Minibinder design against a Gordonibacter PAPS reductase/FAD synthetase

The surface covered by the binder consisted of a partly hydrophobic helical face, a short stretch of strand and surrounding loops rich in arginine. It belonged to a Gordonibacter 3'-phosphoadenosine 5'-phosphosulfate sulfotransferase (PAPS reductase)/FAD synthetase, possibly a single domain of it. The binder was an acidic, helical protein of 90 residues. All structures and effects on binding were computed, and none was measured by experiment.

Target sequence: MEQDRSGYHAVSLSGGKDSTAMLLMMVERGMRVDAAVYADTGMDLPAMEAHLARVEELSGVPVVRVRPPLSFEHYLLDHEITRGKRAGGRGYGWPRPRARWCTARLKVEPIARHLRAASAGRPVTQYLGIAADEAPRRRRERRGVRYPLAEWGVTEADALDYCRRRGLDWEGEYRHFNRLSCWCCPLQSLPDLRALRRRHPDLWSLLGRMDERAWNTFRIGCSVADLERRFASEDAQEGPAGGARTGIDARDKEMP

Starting binder: QYEEMRDLMLEVILEIIMSDEDVVDLFEELDDIFDEYFGDNEAAQELLDELEDDVFDFREDYLFTGEFDEEDMEEIEELLDDFMEELDEL

Predicted structure:
């Protein structure tokens, strides 16, 4: 992969397995990285803090944290709506597949503001950790964006294995979560939501409180309260000494 | 008939890409324009999802570069024309 010698080369470091592997592989291949940019949404699992410190140590690349001007909770619940059918209302509500405002407000805008300033007029190349086995919905080539994992044929499984061989384990969270996304994301699988409730009950409680205030339900037709009733019922049926549940539960196919 | 919808959508799409306005509000406006014509059509809504992903990418590129030139304009119009063509085939 050729790099523009006069440009500014930035890695988008989400801190998941793919972006982490990408950064470390780029360094291992002698590629130039001027910064690894982490968009601090405030909604990553607690293990992220130690992980980012370890990644900075291993890579030798500065990890730059960028933050939105307002919190996830503000945009979810309090942000003034000025157009459309909800004009005069407050809060975007929970993101949907079509309306993922969290990416726009909490990640893209803070990253862009930072990169424009840090590049000082140089052409910017961004490196995104899209694995070779992810099916991107792309109709257009994006200017200044590169996808090293896809170009190298590195899959999500390869990326995780690569990270583990280098001693990176996110305090064991990948043993319990299929994806380490924002813990509050309504697009998470039901197994990951069960893991959130079990491993991070304080975050689960906060999720419920936010859902009580949002104008829409956490998932279509399914509130956090509904999920709590479902998961508590499951626990009562299995009891404290029950066997381990797999990450896939047949009852999940019946959830709305 | 759909030329009016197309023209209204183009205006909002350009605002999404280049304005300082709240991007979420602008996408809601785009949805409202489209829903007047195709609100109950699931296949049409899926096509809209694809178009909005592309528009979001143009906005990201503009946010990072500050540039929107004649080629970008031609590309947007081509994307929208292709979208209209796909709608006609439903």
């Amino acid at each position: 992969m050729e790099q523009d010698r006069s440009g500014y080369h930035a890695v988008s470091l989400s801190g998941g397995k793919d972006s982490t592997a990408m950064l470390l592989m780029m360094v291992e291949r002698g590629m130039r990285v001027d910064a690894a940019v982490y968009a601090d949404t405030g909604m990553d699992l607690p293990a992220m803090e130690a992980h980012l410190a370890r990644v900075e140590e291993l890579s030798g690349v500065p990890v730059v944290r960028v933050r939105p001007p307002l919190s996830f909770e503000h945009y979810l619940l309090d942000h003034e709506i000025t157009r459309g059918k909800r004009a005069g209302g407050r809060g975007y509500g929970w993101p949907r597949p079509r309306a993922r405002w969290c990416t726009a407000r909490l990640k893209v805008e803070p990253i862009a503001r930072h990169l424009r300033a840090a590049s000082a007029g140089r052409p910017v190349t961004q490196y995104l950790g899209i694995a070779a086995d992810e099916a991107p919905r792309r109709r257009r080539e994006r200017r200044g964006v590169r996808y090293p994992l896809a170009e190298w044929g590195v899959t999500e499984a390869d990326a995780l294995d690569y990270c583990r061989r280098r001693g990176l384990d996110w305090e064991g969270e990948y043993r319990h979560f299929n994806r380490l996304s924002c813990w509050c994301c309504p697009l998470q699988s039901l197994p990951d939501l069960r893991a959130l409730r079990r491993r991070h009950p304080d975050l689960w409680s906060l999720l419920g409180r936010m859902d009580e205030r949002a104008w829409n339900t956490f998932r279509i037709g399914c509130s956090v309260a509904d999920l709590e009733r479902r998961f508590a019922s499951e626990d009562a049926q299995e009891g404290p000494a029950g066997g381990a549940r797999t990450g896939i539960d047949a009852r999940d196919k019946e959830m709305p | 008939q759909y030329e009016e919808m197309r023209d209204l959508m183009l205006e909002v799409i350009l605002e999404i890409i280049m304005s300082d306005e709240d991007v979420v509000d602008l996408f809601e406006e785009l949805d409202d324009i489209f829903d007047e014509y195709f609100g109950d059509n699931e296949a049409a809504q899926e096509l809209l999802d694809e178009l909005e992903d592309d528009v979001f990418d143009f906005r990201e590129d503009y946010l990072f570069t500050g540039e929107f030139d004649e080629e970008d304009m031609e590309e947007i119009e081509e994307l929208l024309d292709d979208f209209m063509e796909e709608l006609d085939e439903l």

Each variant was made from, and compared with, the best design so far, called the template.

Swapping E to D at position 50 and D to E at position 61, both in binder helix 3, was expected to reduce affinity. E50 had only grazed target R137, and D50 made no lasting contact. The longer E61 kept the salt bridge to target R140 but traded R142 for R143, while binder D57 stopped packing against R142. A looser hold on R142 may have mattered, though the swaps were not separated.

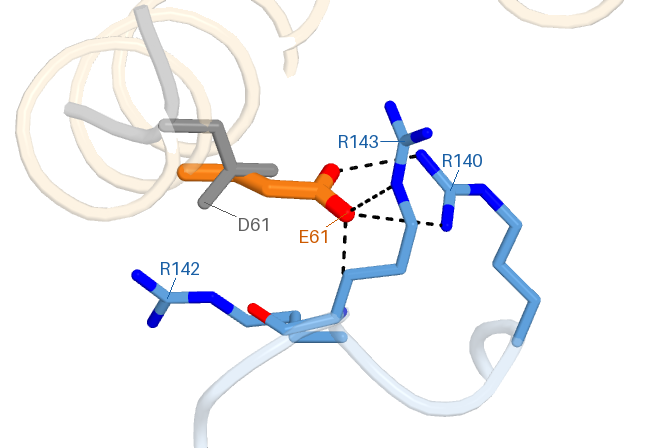
D to E at position 61 near target R140, R142 and R143, with the old side chain gray, the new one orange and target residues blue. Throughout, dashed lines are the polar contacts of just the one model drawn; the text goes by what most predictions agree on, which may be fewer bonds.

With L to E at position 30 in helix 2 and D to G at position 57 in helix 3, predicted binding was much weaker. No reliable pose emerged. L30 had made no stable target contact, whereas D57 had packed and formed a salt bridge with target R142. Glycine cannot supply that charge and tends to destabilize helices.

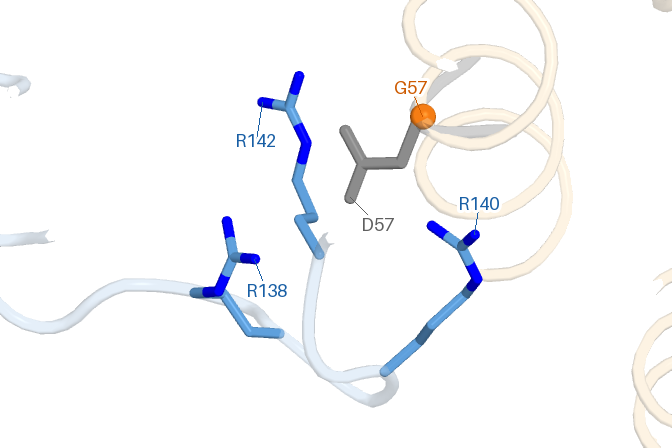
D to G at position 57, overlaid on the template's pose, near target R138, R140 and R142.

A variant with D to A at position 22 and E to Y at position 86 was predicted to bind far worse, and could not be placed with confidence. D22, in the loop before helix 2, had hydrogen-bonded to target H79 and Y92, which alanine's side chain cannot do. E86 in helix 4 had no regular partner on the target, making position 22 the likelier cause.

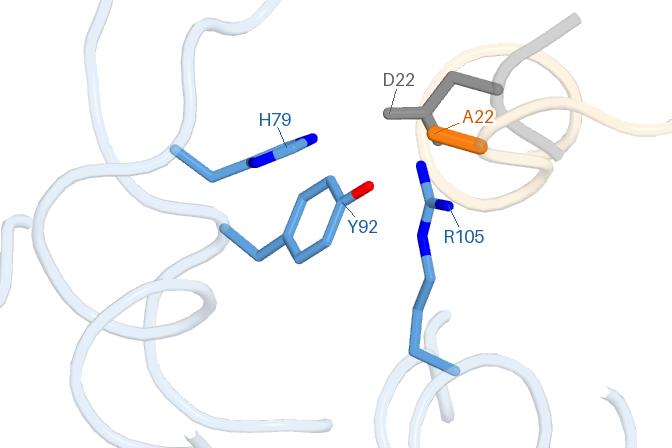
D to A at position 22 near target H79, Y92 and R105.

Computed binding went down sharply for L to E at position 30 alone. Neither residue held a target contact, yet binder D25 lost its hold on target T82, and binder D32 its hydrogen bond to the K85 backbone. The leucine probably supported the binder's own fold. This swap could also have accounted for the earlier loss alongside glycine at 57.

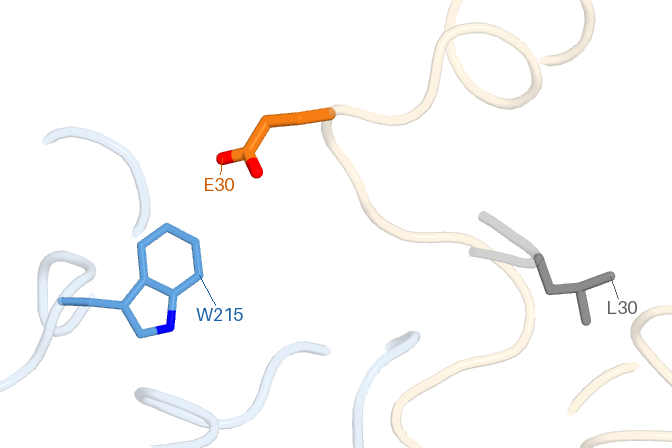
L to E at position 30 near target W215, with the old binder overlaid on the new pose.

Changing Y to D at position 62 and F to K at position 64, both in helix 3, was expected to give a much weaker binder. The model found no dependable pose. Y62 had merely brushed target R116, but F64 had rested on I111, A112, L115 and Q126. A charged lysine plausibly suited this mostly nonpolar patch poorly, although losing the tyrosine may have contributed.

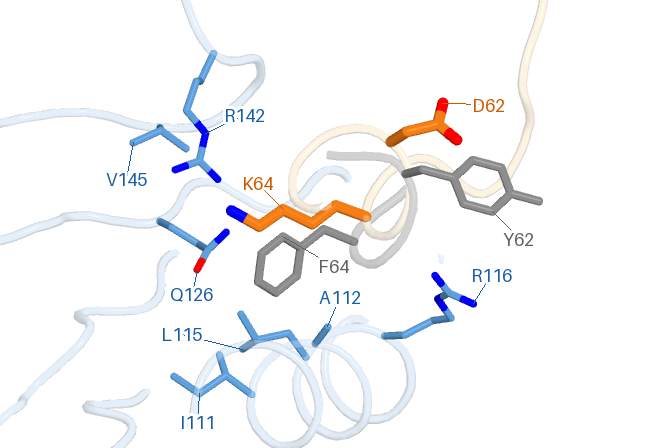
F to K at position 64 and Y to D at position 62, overlaid on the template's pose, near target I111, A112, L115, R116, Q126, R142 and V145.

For D to L at position 53 in helix 3, predicted binding was weaker. Neither side chain touched the target consistently, so the contacts did not explain the result. Removing a negative charge near so many arginines may have cost some longer-range attraction.

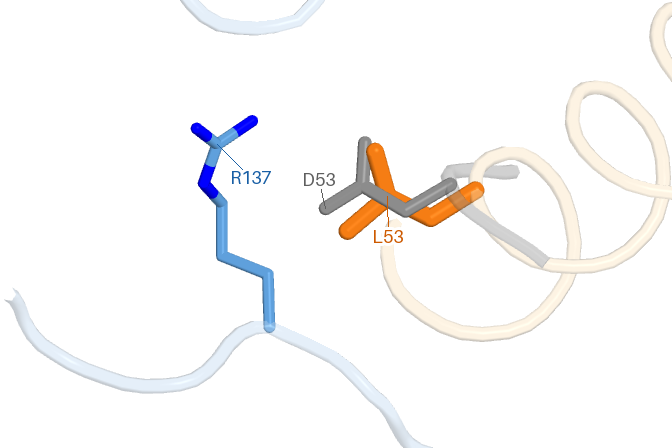
D to L at position 53 near target R137.

The pairing of E to D at position 21 with F to K at position 58 was predicted to bind worse. In the loop before helix 2, the shorter D21 moved its salt bridge from target R83 to R105. In helix 3, K58 gave up the phenylalanine's packing on target R140 and brought a positive charge to a positive region. Either swap could have been responsible.

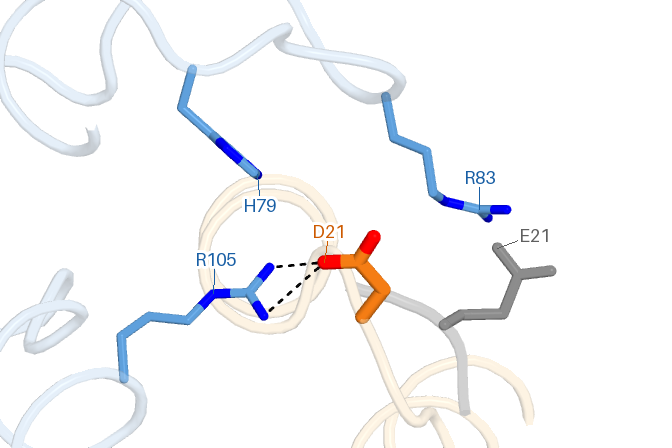
E to D at position 21 near target H79, R83 and R105.

Swapping R to S at position 59 in helix 3 and E to K at position 86 in helix 4 was expected to reduce affinity greatly. R59 had packed and paired with target E109, an acid on this basic surface, and serine was too short to replace it. Binder E21 and D22 also lost their polar contacts with R83, H79 and Y92. K86 stayed off the target, but its reversed charge could have added to the loss.

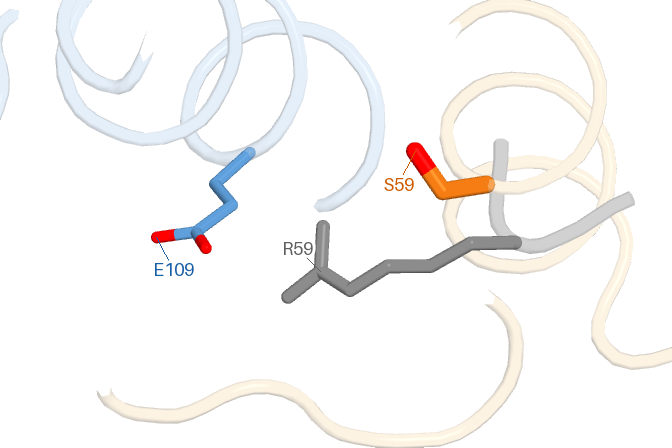
R to S at position 59 near target E109.

With E to R at position 50 and L to Q at position 63, both in helix 3, computed binding went up. Q63 kept the backbone hydrogen bond to target R116 and added packing on V108, while R50 found no steady partner. Binder V23 gained packing on target R105, and binder F56 on A99 and R100. The benefit may have come from a subtle reseating and could not be assigned to either swap. This variant became the template.

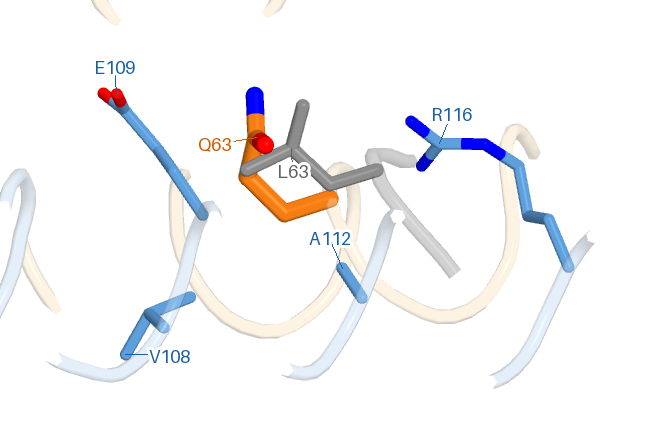
L to Q at position 63 near target V108, E109, A112 and R116.

Combining D to A at position 22 with Q to L at position 63 was expected to make a far weaker binder. No trustworthy pose was obtained. In the template, D22 had bridged to target R105 as well as bonding to H79 and Y92. Leucine at 63 had been compatible with the starting pose, and both variants with A22 lacked a clear pose, which pointed to the aspartate without isolating it.

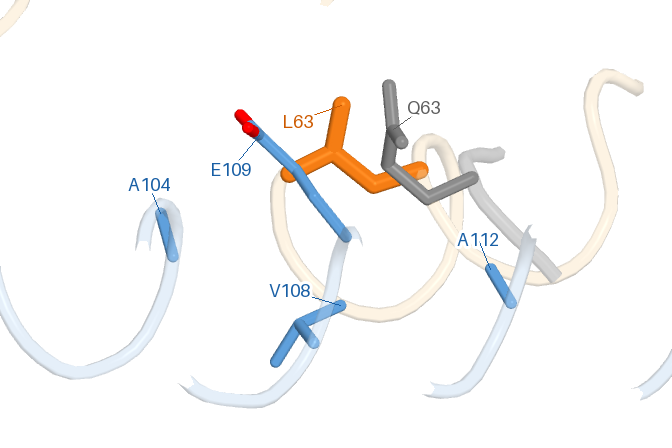
Q to L at position 63 near target A104, V108, E109 and A112.

The single swap of F to I at position 64 was expected to enhance affinity. Isoleucine kept target A112 and L115, let go of V108, I111 and Q126, and reached V124 on the strand. Binder F56 shifted onto target A104 and V108, and binder D32 formed a salt bridge with K85. The compact, branched side chain apparently fitted the nonpolar patch better than the ring. It was carried into the new template.

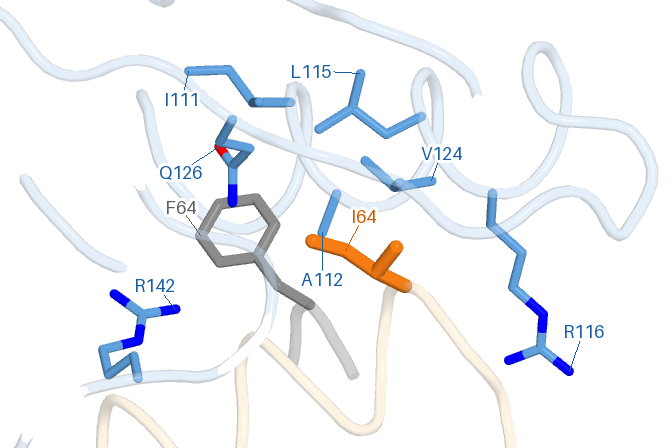
F to I at position 64 near target I111, A112, L115, R116, V124, Q126 and R142.

Predicted binding was far weaker after V to F at position 24 and E to D at position 29, both in helix 2. F24 still lay against target Y92 and W101 and added A99, while D29 kept the salt bridge to R83. However, binder D25 lost its packing on T82, and binder D32 its salt bridge to K85. The bulkier ring or the shorter acid may have shifted the helix.

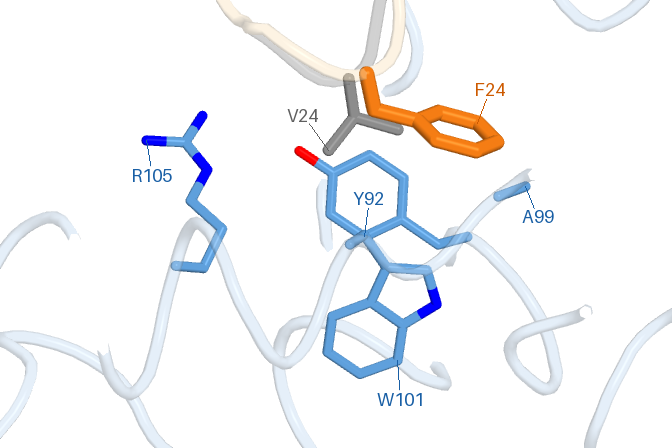
V to F at position 24 near target Y92, A99, W101 and R105.

The variant with V to R at position 23 in helix 2 and D to Q at position 54 in helix 3 was predicted to bind much worse. V23 had lightly touched target A104 and E109, while R23 only skimmed A99, and Q54 lost the aspartate's packing on R140. The pose shifted, and binder D22 left target H79 and Y92. Both swaps made the binder less negative, probably a poor match for this surface.

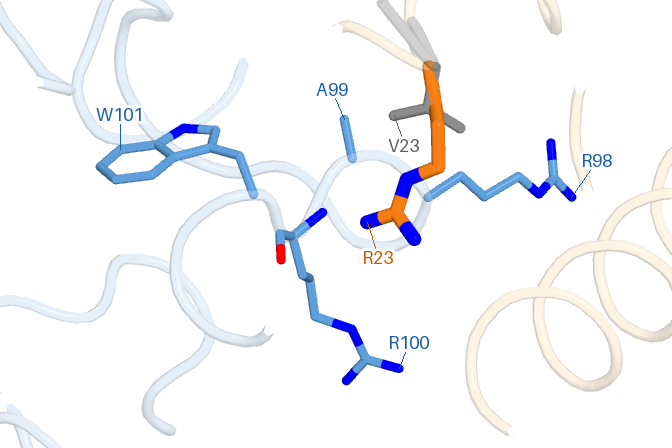
V to R at position 23 near target R98, A99, R100 and W101, with the old binder overlaid on the new pose.

On its own, F to L at position 58 sent computed binding steeply down. The ring had packed against target R140, which leucine hardly reached. Packing was also lost between binder D25 and target T82, and between binder D49 and target R98. The ring seemed to help seat this template.

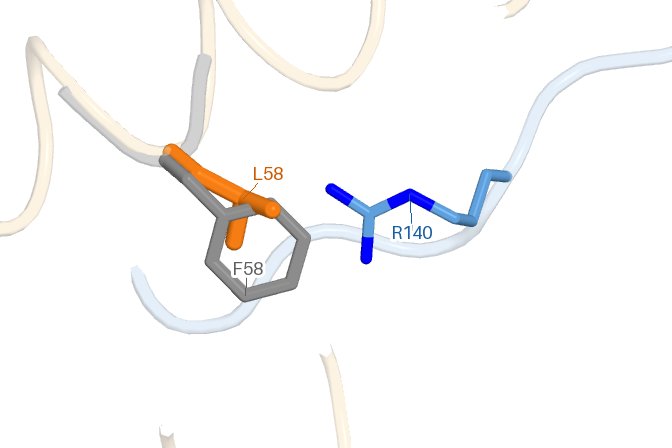
F to L at position 58 near target R140.

When F to L at position 58 came with Q to L at position 63, the variant was predicted to bind better, and it became the template. L58 had no lasting target contact, but L63 packed on A112, where Q63 had by then been making only glancing contacts. Since L58 alone had been unfavorable, the restored leucine presumably compensated, perhaps by extending the nonpolar surface beside I64. Position 63 was never changed alone, so the gain belonged to the pair.

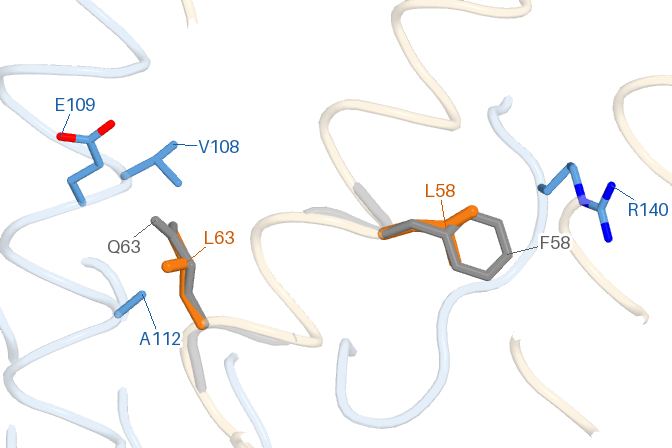
Q to L at position 63 and F to L at position 58 near target V108, E109, A112 and R140.

This last template was the best design overall, with a confidently modelled interface and far stronger predicted binding than the start. It differed by E to R at position 50, F to L at position 58 and F to I at position 64.

Final binder: QYEEMRDLMLEVILEIIMSDEDVVDLFEELDDIFDEYFGDNEAAQELLDRLEDDVFDLREDYLITGEFDEEDMEEIEELLDDFMEELDEL

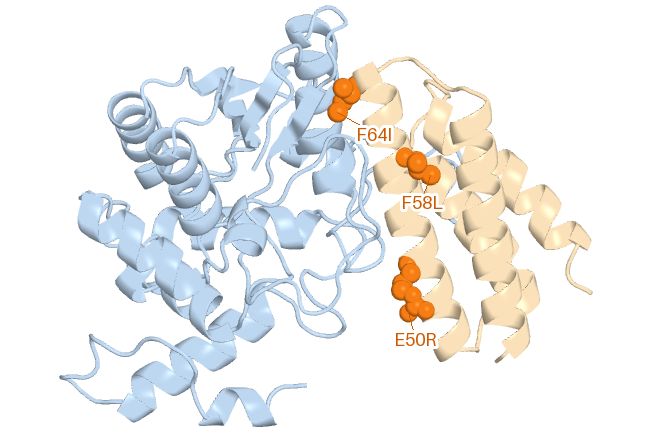
The final complex, with the target pale blue, the binder pale orange and side chains that differ from the start as orange spheres.

Overall, the predictions favored a binder that met the target's basic loops with acids: E15, E21 and E29 at target R83, D32 at K85, D31 and D49 at R98, D57, E60 and D61 at R142, and D72 and E75 at R143 and R140. Binder D22 and D25 supplied hydrogen bonds to target H79, Y92 and T82, while R59 provided a positive partner for E109. Nonpolar contact came from binder V24 against target Y92 and W101, F56 against A104 and V108, and L63 and I64 against the patch of A112, L115 and V124, with isoleucine preferred to phenylalanine at 64. The predictions disfavored acid at binder position 30, leucine at 53, and leucine at 58 while 63 was glutamine. Less certainly, since these came in paired swaps, they argued against removing D22 or R59, enlarging V24, or putting positive charge at 23, 58 or 64.